Q: How can a small protein grip a site made largely of nonpolar side chains, spread over helices, strands and loops, with arginines and a few hydroxyl groups among them? It has to cover oily surface without leaving polar groups stranded away from water. The target here is a polyketide cyclase from Nocardiaceae, possibly a single domain of it, and the binder is a 72-residue miniprotein with four helices.

The target sequence: MEQRFVVSAHRTLSVSPEEVWALTSDTSRYAEWVTDVRAVTTHHGTARTDGVYTEEVATLGRFTSHATWTVRHLEPNRLRIDSGEGFAPLTNVANVFRFAPLSGATSTAMTFEFWFDVAPSWLGRIVRPIATAGMSARFDVSMCNLEALILSERTASIR

The starting binder: DDDDEEDDEYIKKKYGEEGLEKGKELKKVVKKIEKGESDDLKKLKKLALEFTKLLVEKGMSKQVYNLIKENL

This is the structural model for those sequences.
């Protein structure tokens, strides 16, 4: 039986689901709001099923790592699911973004979920609590950055 | 036991014989703690850092290694 672990964060954003969807769908822009992403080295513009993008993620010191994502499912303004590679020893990696309208669709309830298994299985006993402790706050910061970026662009676009 | 064989084959294929050998002591400590036969968390931390440091050289994600190092 496969073990599946999930780490999640939830945040209410004072911006509409359409604004959140538009920005999170742009696979070229993750370095602007996703914590620790230094660059998107390959992308396909607006997210589409089977589209691939690669993130260069900053690590301690001068080293970097790469994460490759494939878009698997899209429900506009509601749900996005990407599968991930480059996370060994984590396997079966997926990002799941959920959005729900609040306050007459002027705000968004956003949930970010990171799903994974660990190989070898015994290593999961160490990795699962560490991932839980270390990732949820970073997801929350990313959502805070996303909100701020949307608000900043809203002001600029009024002109 | 059968899970151990599957895990050992995965480690050997992904990280080589060196990875398999380096992981043996860590695996033992993890299993003893699971069974309630040990609570030596200092040894667990030391072996986990040594093992994951080796795995980075063999292809483990540096992002995941950094996460482990910061939170272990």
């Amino acid at each position: 039986m496969e073990q599946r672990f999930v780490v999640s964060a939830h945040r209410t954003l004072s911006v509409s689901p359409e604004e959140v969807w538009a920005l999170t769908s742009d696979t070229s822009r993750y370095a602007e709001w996703v914590t620790d992403v230094r660059a998107v080295t390959t992308h396909h513009g607006t997210a589409r099923t089977d589209g691939v993008y690669t993130e260069e993620v900053a690590t301690l010191g001068r080293f970097t790592s790469h994460a490759t994502w494939t878009v698997r499912h899209l429900e506009p303004n509601r749900l996005r699911i990407d599968s991930g590679e480059g996370f060994a020893p984590l396997t079966n990696v997926a990002n799941v973004f959920r959005f729900a309208p609040l306050s007459g669709a002027t705000s968004t309830a956003m949930t970010f979920e990171f799903w994974f298994d660990v190989a070898p299985s015994w290593l999961g006993r160490i990795v699962r609590p560490i991932a839980t402790a270390g990732m949820s706050a970073r997801f929350d910061v990313s959502m805070c950055n996303l909100e701020a970026l949307i608000l900043s662009e809203r002001t600029a676009s009024i002109r | 036991d059968d899970d151990d064989e599957e895990d050992d084959e995965y480690i050997k294929k992904k990280y080589g014989e060196e990875g398999l050998e380096k992981g043996k002591e860590l695996k033992k400590v993890v299993k003893k703690i699971e069974k309630g036969e040990s609570d030596d968390l200092k040894k667990l931390k030391k072996l986990a850092l040594e093992f994951t440091k080796l795995l980075v050289e063999k292809g483990m994600s540096k992002q995941v290694y950094n996460l482990i190092k910061e939170n272990l």

A: Each step makes one substitution in the running best and is compared with it. The structures and outcomes are all predictions, with no measured affinities behind them.

Q: What happens with Lys27 to Trp, in the binder's second helix?

A: The variant is far less likely to bind, by the model. Lys27 lies against the target's Trp122, and with tryptophan in its place no reliable complex is predicted. A slim, flexible chain may fit beside that ring where a rigid indole cannot. Lysine stays.

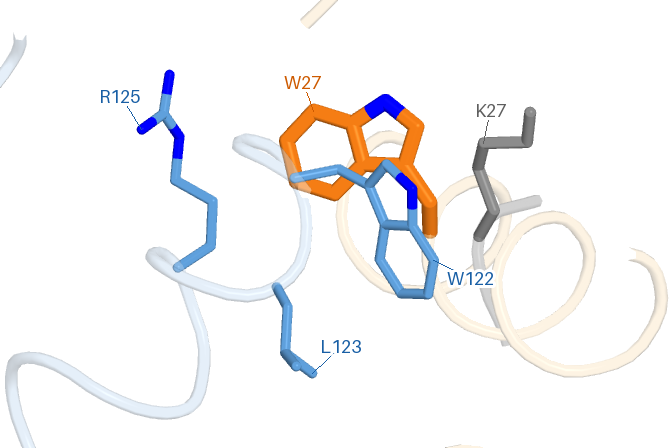
Lys27 to Trp, with the old side chain in gray, the new one in orange, and target residues Trp122, Leu123 and Arg125 in blue. Each close-up shows one of several predicted models, with close polar atoms joined by dashes; the text goes by what most predictions agree on, which may be fewer bonds.

Q: And Asp7 to Leu, in the first helix?

A: That is expected to reduce affinity sharply. Asp7 touches the target's Pro120, Ser121 and Trp122, and hydrogen bonds to both the side chain and backbone of that serine. A leucine side chain cannot make those bonds, which may be why the binder no longer has a well-defined position.

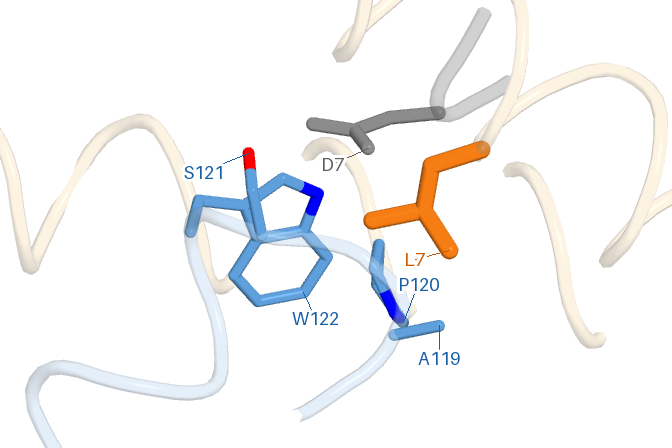
Asp7 to Leu, shown with target residues Pro120, Ser121 and Trp122.

Q: How does Glu34 to His fare, in the second helix?

A: It is far inferior by the score. Glu34 rests against the target's Arg125, whereas the histidine variant cannot be placed with confidence. Histidine is mostly neutral, so it probably makes a poorer neighbor for a positive charge.

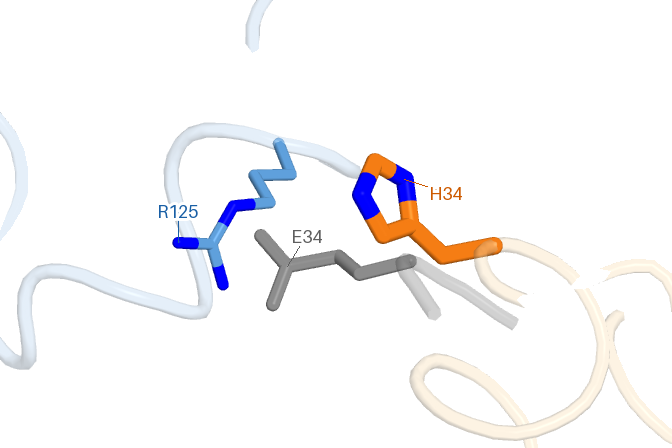
Glu34 to His beside the target's Arg125.

Q: What about Leu26 to Ile, in the same helix?

A: By the model, binding becomes much less likely. Leu26 meets the target's Trp122 and Ile126, and its isomer yields no dependable pose. Moving the branch closer to the backbone may spoil the fit even though size is unchanged. The starting design remains the running best.

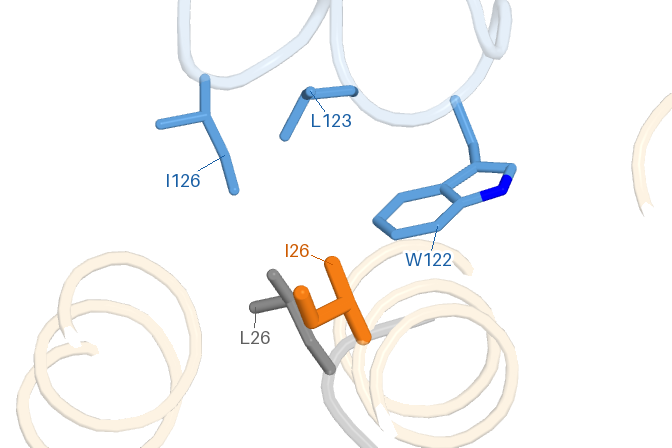
Leu26 to Ile, with target residues Trp122, Leu123 and Ile126.

Q: What does Lys62 to Pro do, at the start of the fourth helix?

A: It is expected to enhance affinity, and becomes the running best. Lysine touches the target's Phe63, while proline meets its Val57 and Thr59. Binder Leu55, Val56 and Glu57 gain contacts with target Pro89, Leu60 and Phe63, respectively, though others lapse, including binder Val30 with target Arg125. Proline often suits a helix's first turn, and its rigidity may help seat this region.

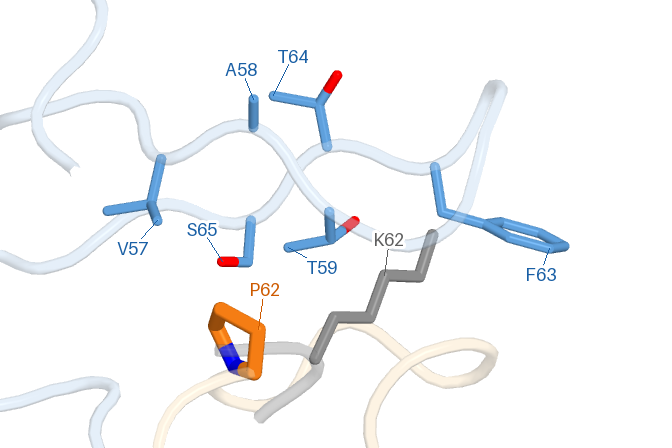
Lys62 to Pro among target residues Val57, Thr59 and Phe63.

Q: Back in the second helix, what comes of Val30 to Ile?

A: This step is superior by the score and is carried forward with Pro62. In the design it replaces, valine reaches only the target's Ile126; isoleucine also reaches Trp122 and Arg125. The extra carbon plausibly fills space along that target helix. Binder Leu72 picks up target Ile126 too, although binder Glu70 loses its salt bridge to target Arg138.

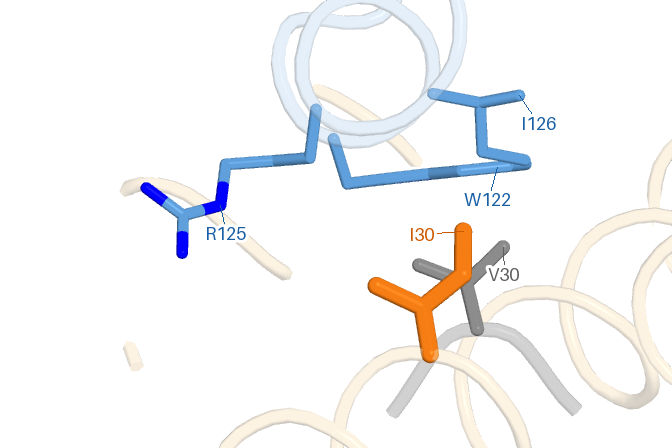
Val30 to Ile, with target residues Trp122, Arg125 and Ile126.

Q: And Leu67 to Ala, in the fourth helix?

A: A large reduction in affinity is expected. Leucine spans the target's Ile130, Ala131, Gly134 and Met135, while alanine only grazes Ile130 and Arg138. The target's small alanine and glycine probably leave a hollow that takes a larger side chain to fill. Leucine is kept.

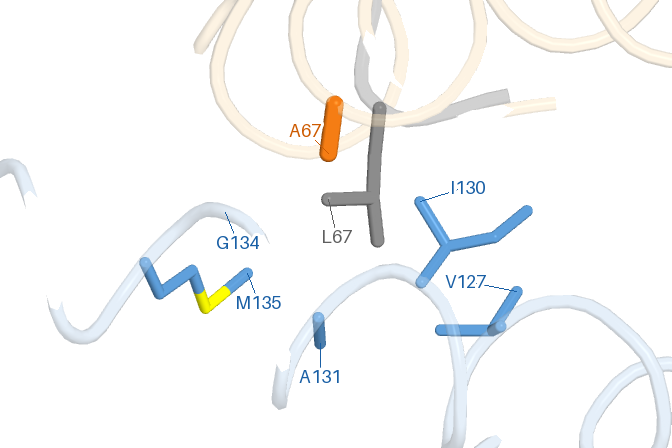
Leu67 to Ala near target residues Ile130, Ala131, Gly134 and Met135.

Q: Returning to binder position 34, what about Glu34 to Leu?

A: It is inferior by the score. In the running best, Glu34 forms a salt bridge with the target's Arg125. Leucine still touches the arginine but cannot pair with its charge. Together with the histidine result, this suggests that the negative charge matters.

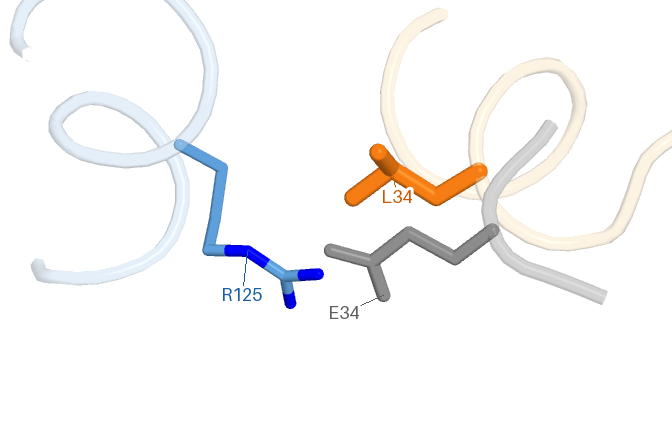
Glu34 to Leu next to the target's Arg125.

Q: What follows from Leu55 to Glu, in the third helix?

A: The model makes this variant much less likely to bind. Either side chain contacts the target's Pro89, but a carboxylate is costly to take out of water and presumably suits that nonpolar ring poorly. Binder Leu72 also loses touch with target Ile126.

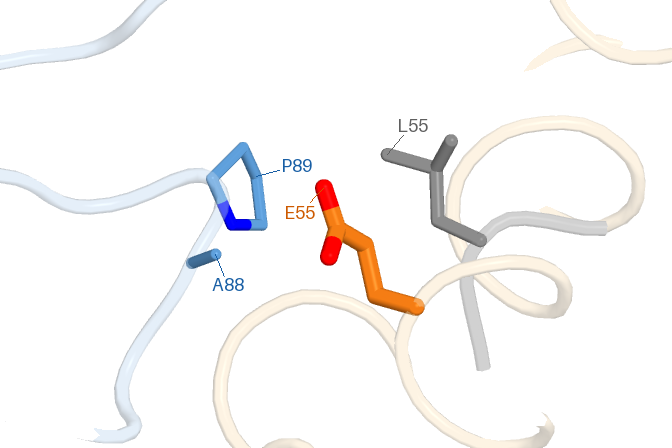
Leu55 to Glu, with target residues Ala88 and Pro89.

Q: How about Ile68 to Tyr, in the fourth helix?

A: By the score, it is far inferior. Ile68 sits against the target's Ile126, and the tyrosine variant has no convincing docked arrangement. A long ring tipped with a hydroxyl may be too bulky or too polar for this spot.

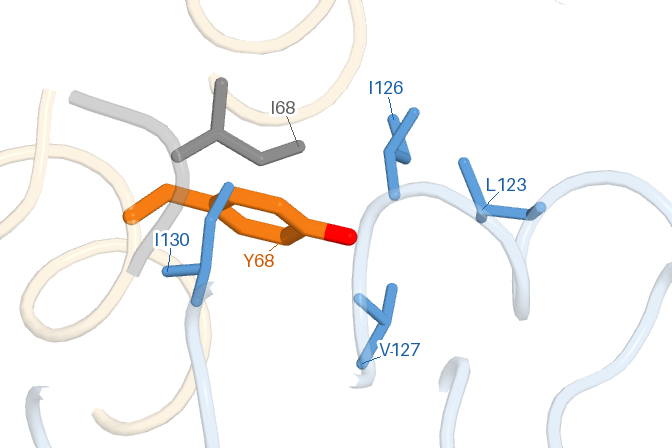
Ile68 to Tyr among target residues Leu123, Ile126, Val127 and Ile130.

Q: What does Leu72 to Arg do, at the binder's C terminus?

A: It is expected to reduce affinity greatly. Leucine covers the target's Ile126 and Ile130, whereas arginine finds no lasting partner, and binder Leu67 also loses target Ile130. The charged group probably prefers water, leaving that oily patch less well covered.

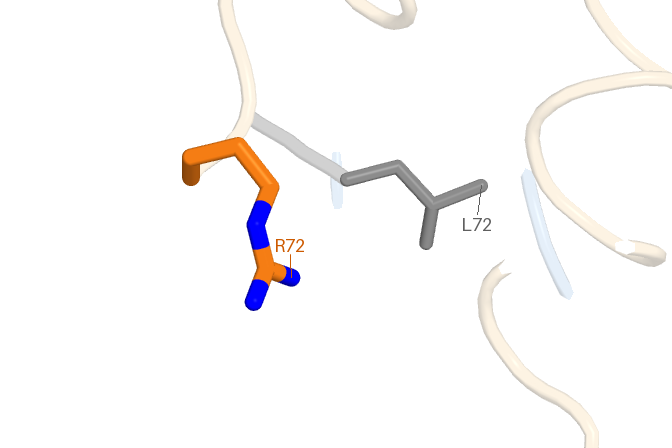
Leu72 to Arg, with no target residue near enough to be drawn.

Q: And the binder's Gln63 to Phe, early in the fourth helix?

A: That design is less likely to bind, by the model. Glutamine touches the target's Phe87, and phenylalanine adds its Leu90, Phe114 and Met135. However, binder Leu26 and Ile68 both lose target Ile126, and the backbone hydrogen bond between binder Ser61 and target Ala88 disappears. The ring may gain its local contacts at the expense of the wider fit.

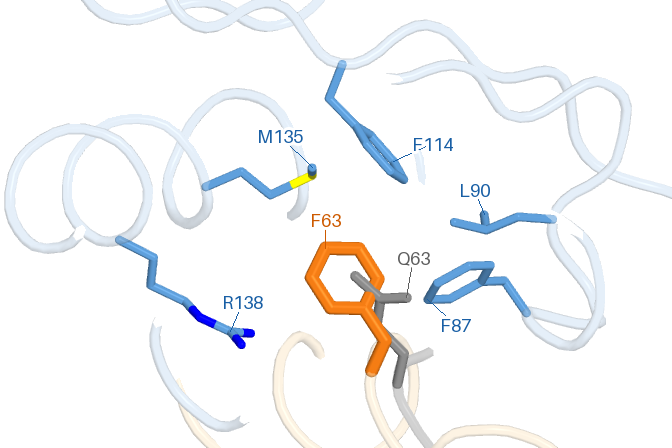
Gln63 to Phe, with target residues Phe87, Leu90, Phe114 and Met135.

Q: One turn along, what happens with Asn66 to His?

A: The result is much inferior by the score. Asparagine hydrogen bonds to the backbone of the target's Thr59; histidine instead leans on the target's Phe63. Its ring may be unable to reproduce the amide's bonding geometry. The running best still carries just Pro62 and Ile30 as changes.

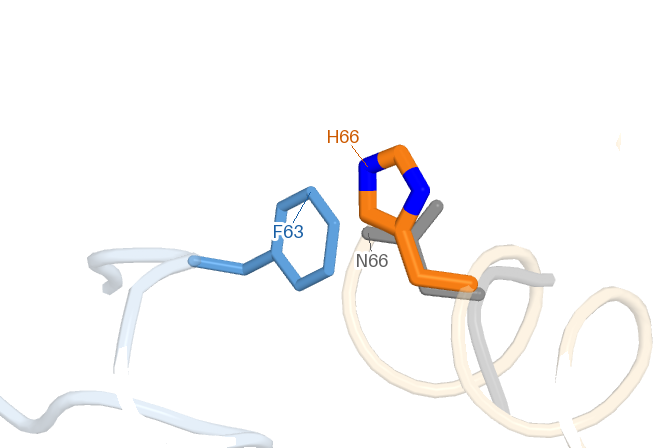
Asn66 to His beside the target's Phe63.

Q: What about Ile11 to Val, in the first helix?

A: This variant is more likely to bind, by the model, and becomes the running best. Isoleucine touches the target's Pro120 and Trp122, and valine keeps only Pro120. Meanwhile, binder Asp7 regains the hydrogen bond to the backbone of target Ser121 that it has in the starting design. The smaller side chain may let this helix settle more favorably.

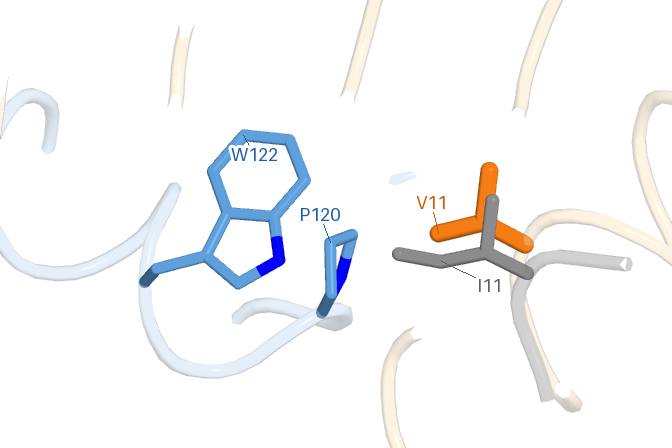
Ile11 to Val, with target residues Pro120 and Trp122.

Q: Next door, how does Tyr10 to Phe turn out?

A: Affinity is expected to fall steeply. Both rings contact the target's Ala119, so the local contacts do not explain the cost of removing the hydroxyl. Farther away, binder Leu26 and Leu72 lose target Ile126, and binder Ser61 loses its backbone bond to target Ala88. Tyrosine stays.

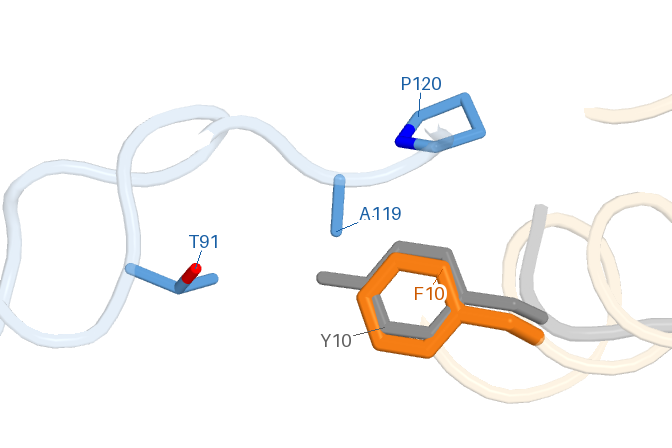
Tyr10 to Phe near target residues Thr91, Ala119 and Pro120.

Q: What does Ile68 to Arg do in the fourth helix?

A: It makes binding far less likely, by the model. Ile68 now only brushes the target's Ile126 and Ile130, yet arginine leaves the complex without a trustworthy pose. As with tyrosine, a larger, more polar side chain seems ill suited to this nonpolar neighborhood.

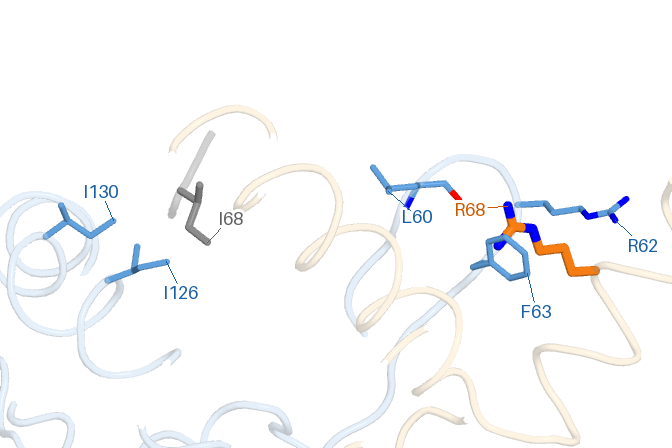
Ile68 to Arg, shown with target residues Leu60, Arg62, Phe63, Ile126 and Ile130.

Q: And Met60 to Leu, in the loop between the third and fourth helices?

A: This substitution is expected to reduce affinity. Methionine lies against the target's Ala88, while leucine makes only glancing contact with its Ser65. Binder Ser61 also loses its backbone bond to target Ala88. Methionine's unbranched reach may help hold the loops together.

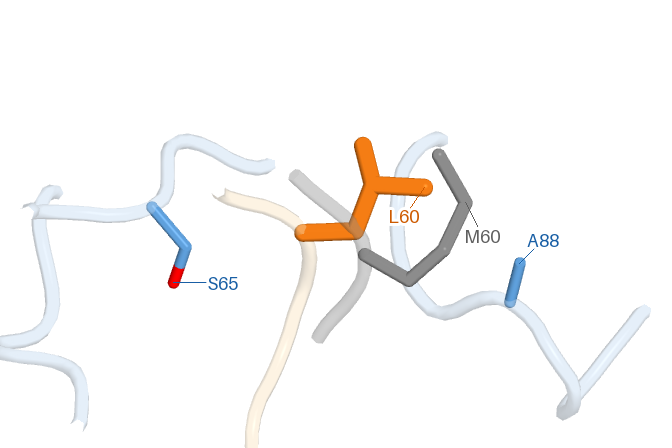
Met60 to Leu, with target residues Ser65 and Ala88.

Q: What comes of Leu55 to Tyr, in the third helix?

A: It is inferior by the score, and by a wide margin. Leucine's contact with the target's Pro89 gives way to no persistent contact, and binder Val56 loses target Leu60. Taken with glutamate, this suggests that the position favors a moderately sized aliphatic side chain.

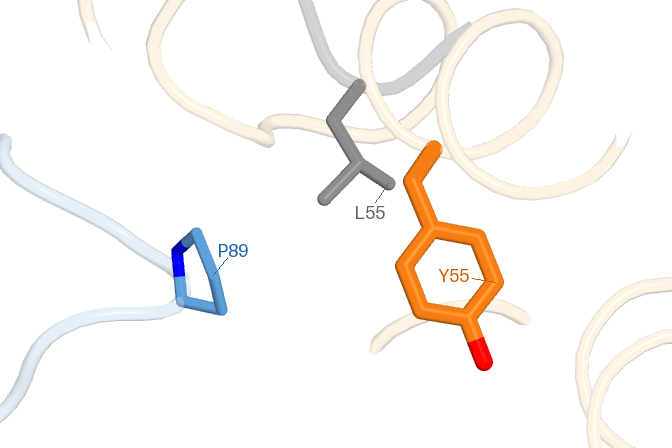
Leu55 to Tyr, shown with the target's Pro89.

Q: How does Asp7 to Phe fare, in the first helix?

A: A large loss of affinity is predicted. Aspartate's contacts with the target's Pro120, Ser121 and Trp122 are replaced by an uncertain placement of the whole binder. Like leucine, phenylalanine lacks a side-chain group to hydrogen bond with the serine, a likely reason for both results.

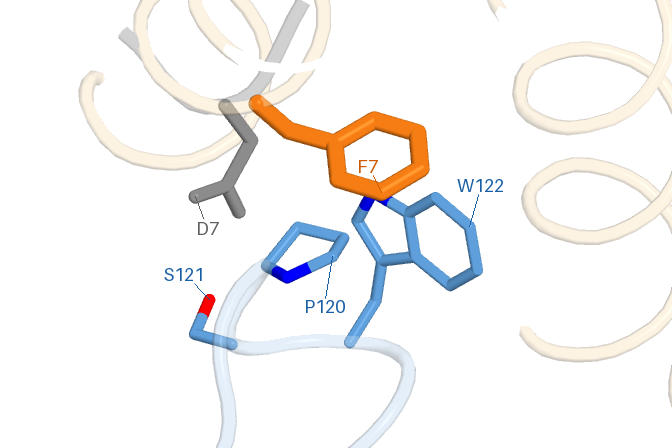
Asp7 to Phe, with target residues Pro120, Ser121 and Trp122.

Q: Which design is best overall?

A: The one combining Ile11 to Val, Val30 to Ile and Lys62 to Pro. It is far superior to the start by the score, and its interface is predicted with confidence.

Its sequence: DDDDEEDDEYVKKKYGEEGLEKGKELKKVIKKIEKGESDDLKKLKKLALEFTKLLVEKGMSPQVYNLIKENL

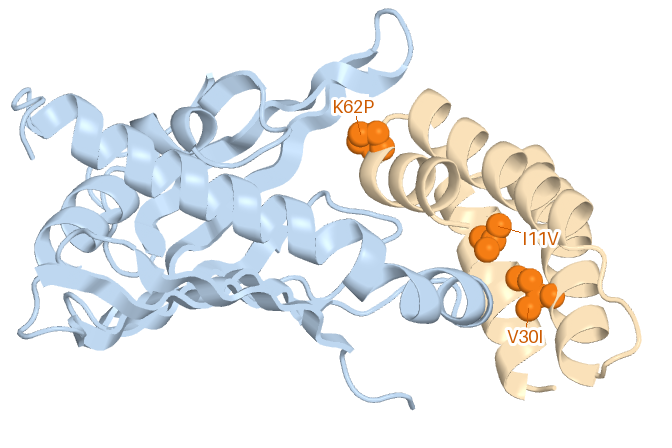
The whole final complex, with the target in pale blue, the binder in pale orange, and side chains that differ from the start as orange spheres.

Q: So what does this target want from a binder?

A: The predictions favor closely fitted nonpolar side chains along the target's helical stretch from Trp122 to Met135, supplied by binder Leu26, Ile30, Leu67 and Leu72, with a slender Lys27 and a compact Ile68 alongside. Around the target's Ala88 and Pro89, they favor an aliphatic Leu55, a flexible Met60 and a backbone hydrogen bond from Ser61 on the binder, followed by a rigid Pro62 facing target Thr59.

They also favor specific polar partners: binder Asp7 for target Ser121, and binder Glu34 for target Arg125. The binder does better with a small Val11, and with Tyr10 and Asn66 retained. What the predictions disfavor is removing those polar groups, shrinking binder Leu67, or putting charge or bulky rings where aliphatic side chains meet the target. Extra local contact is no guarantee of higher predicted affinity, so each substitution is best judged across the whole interface.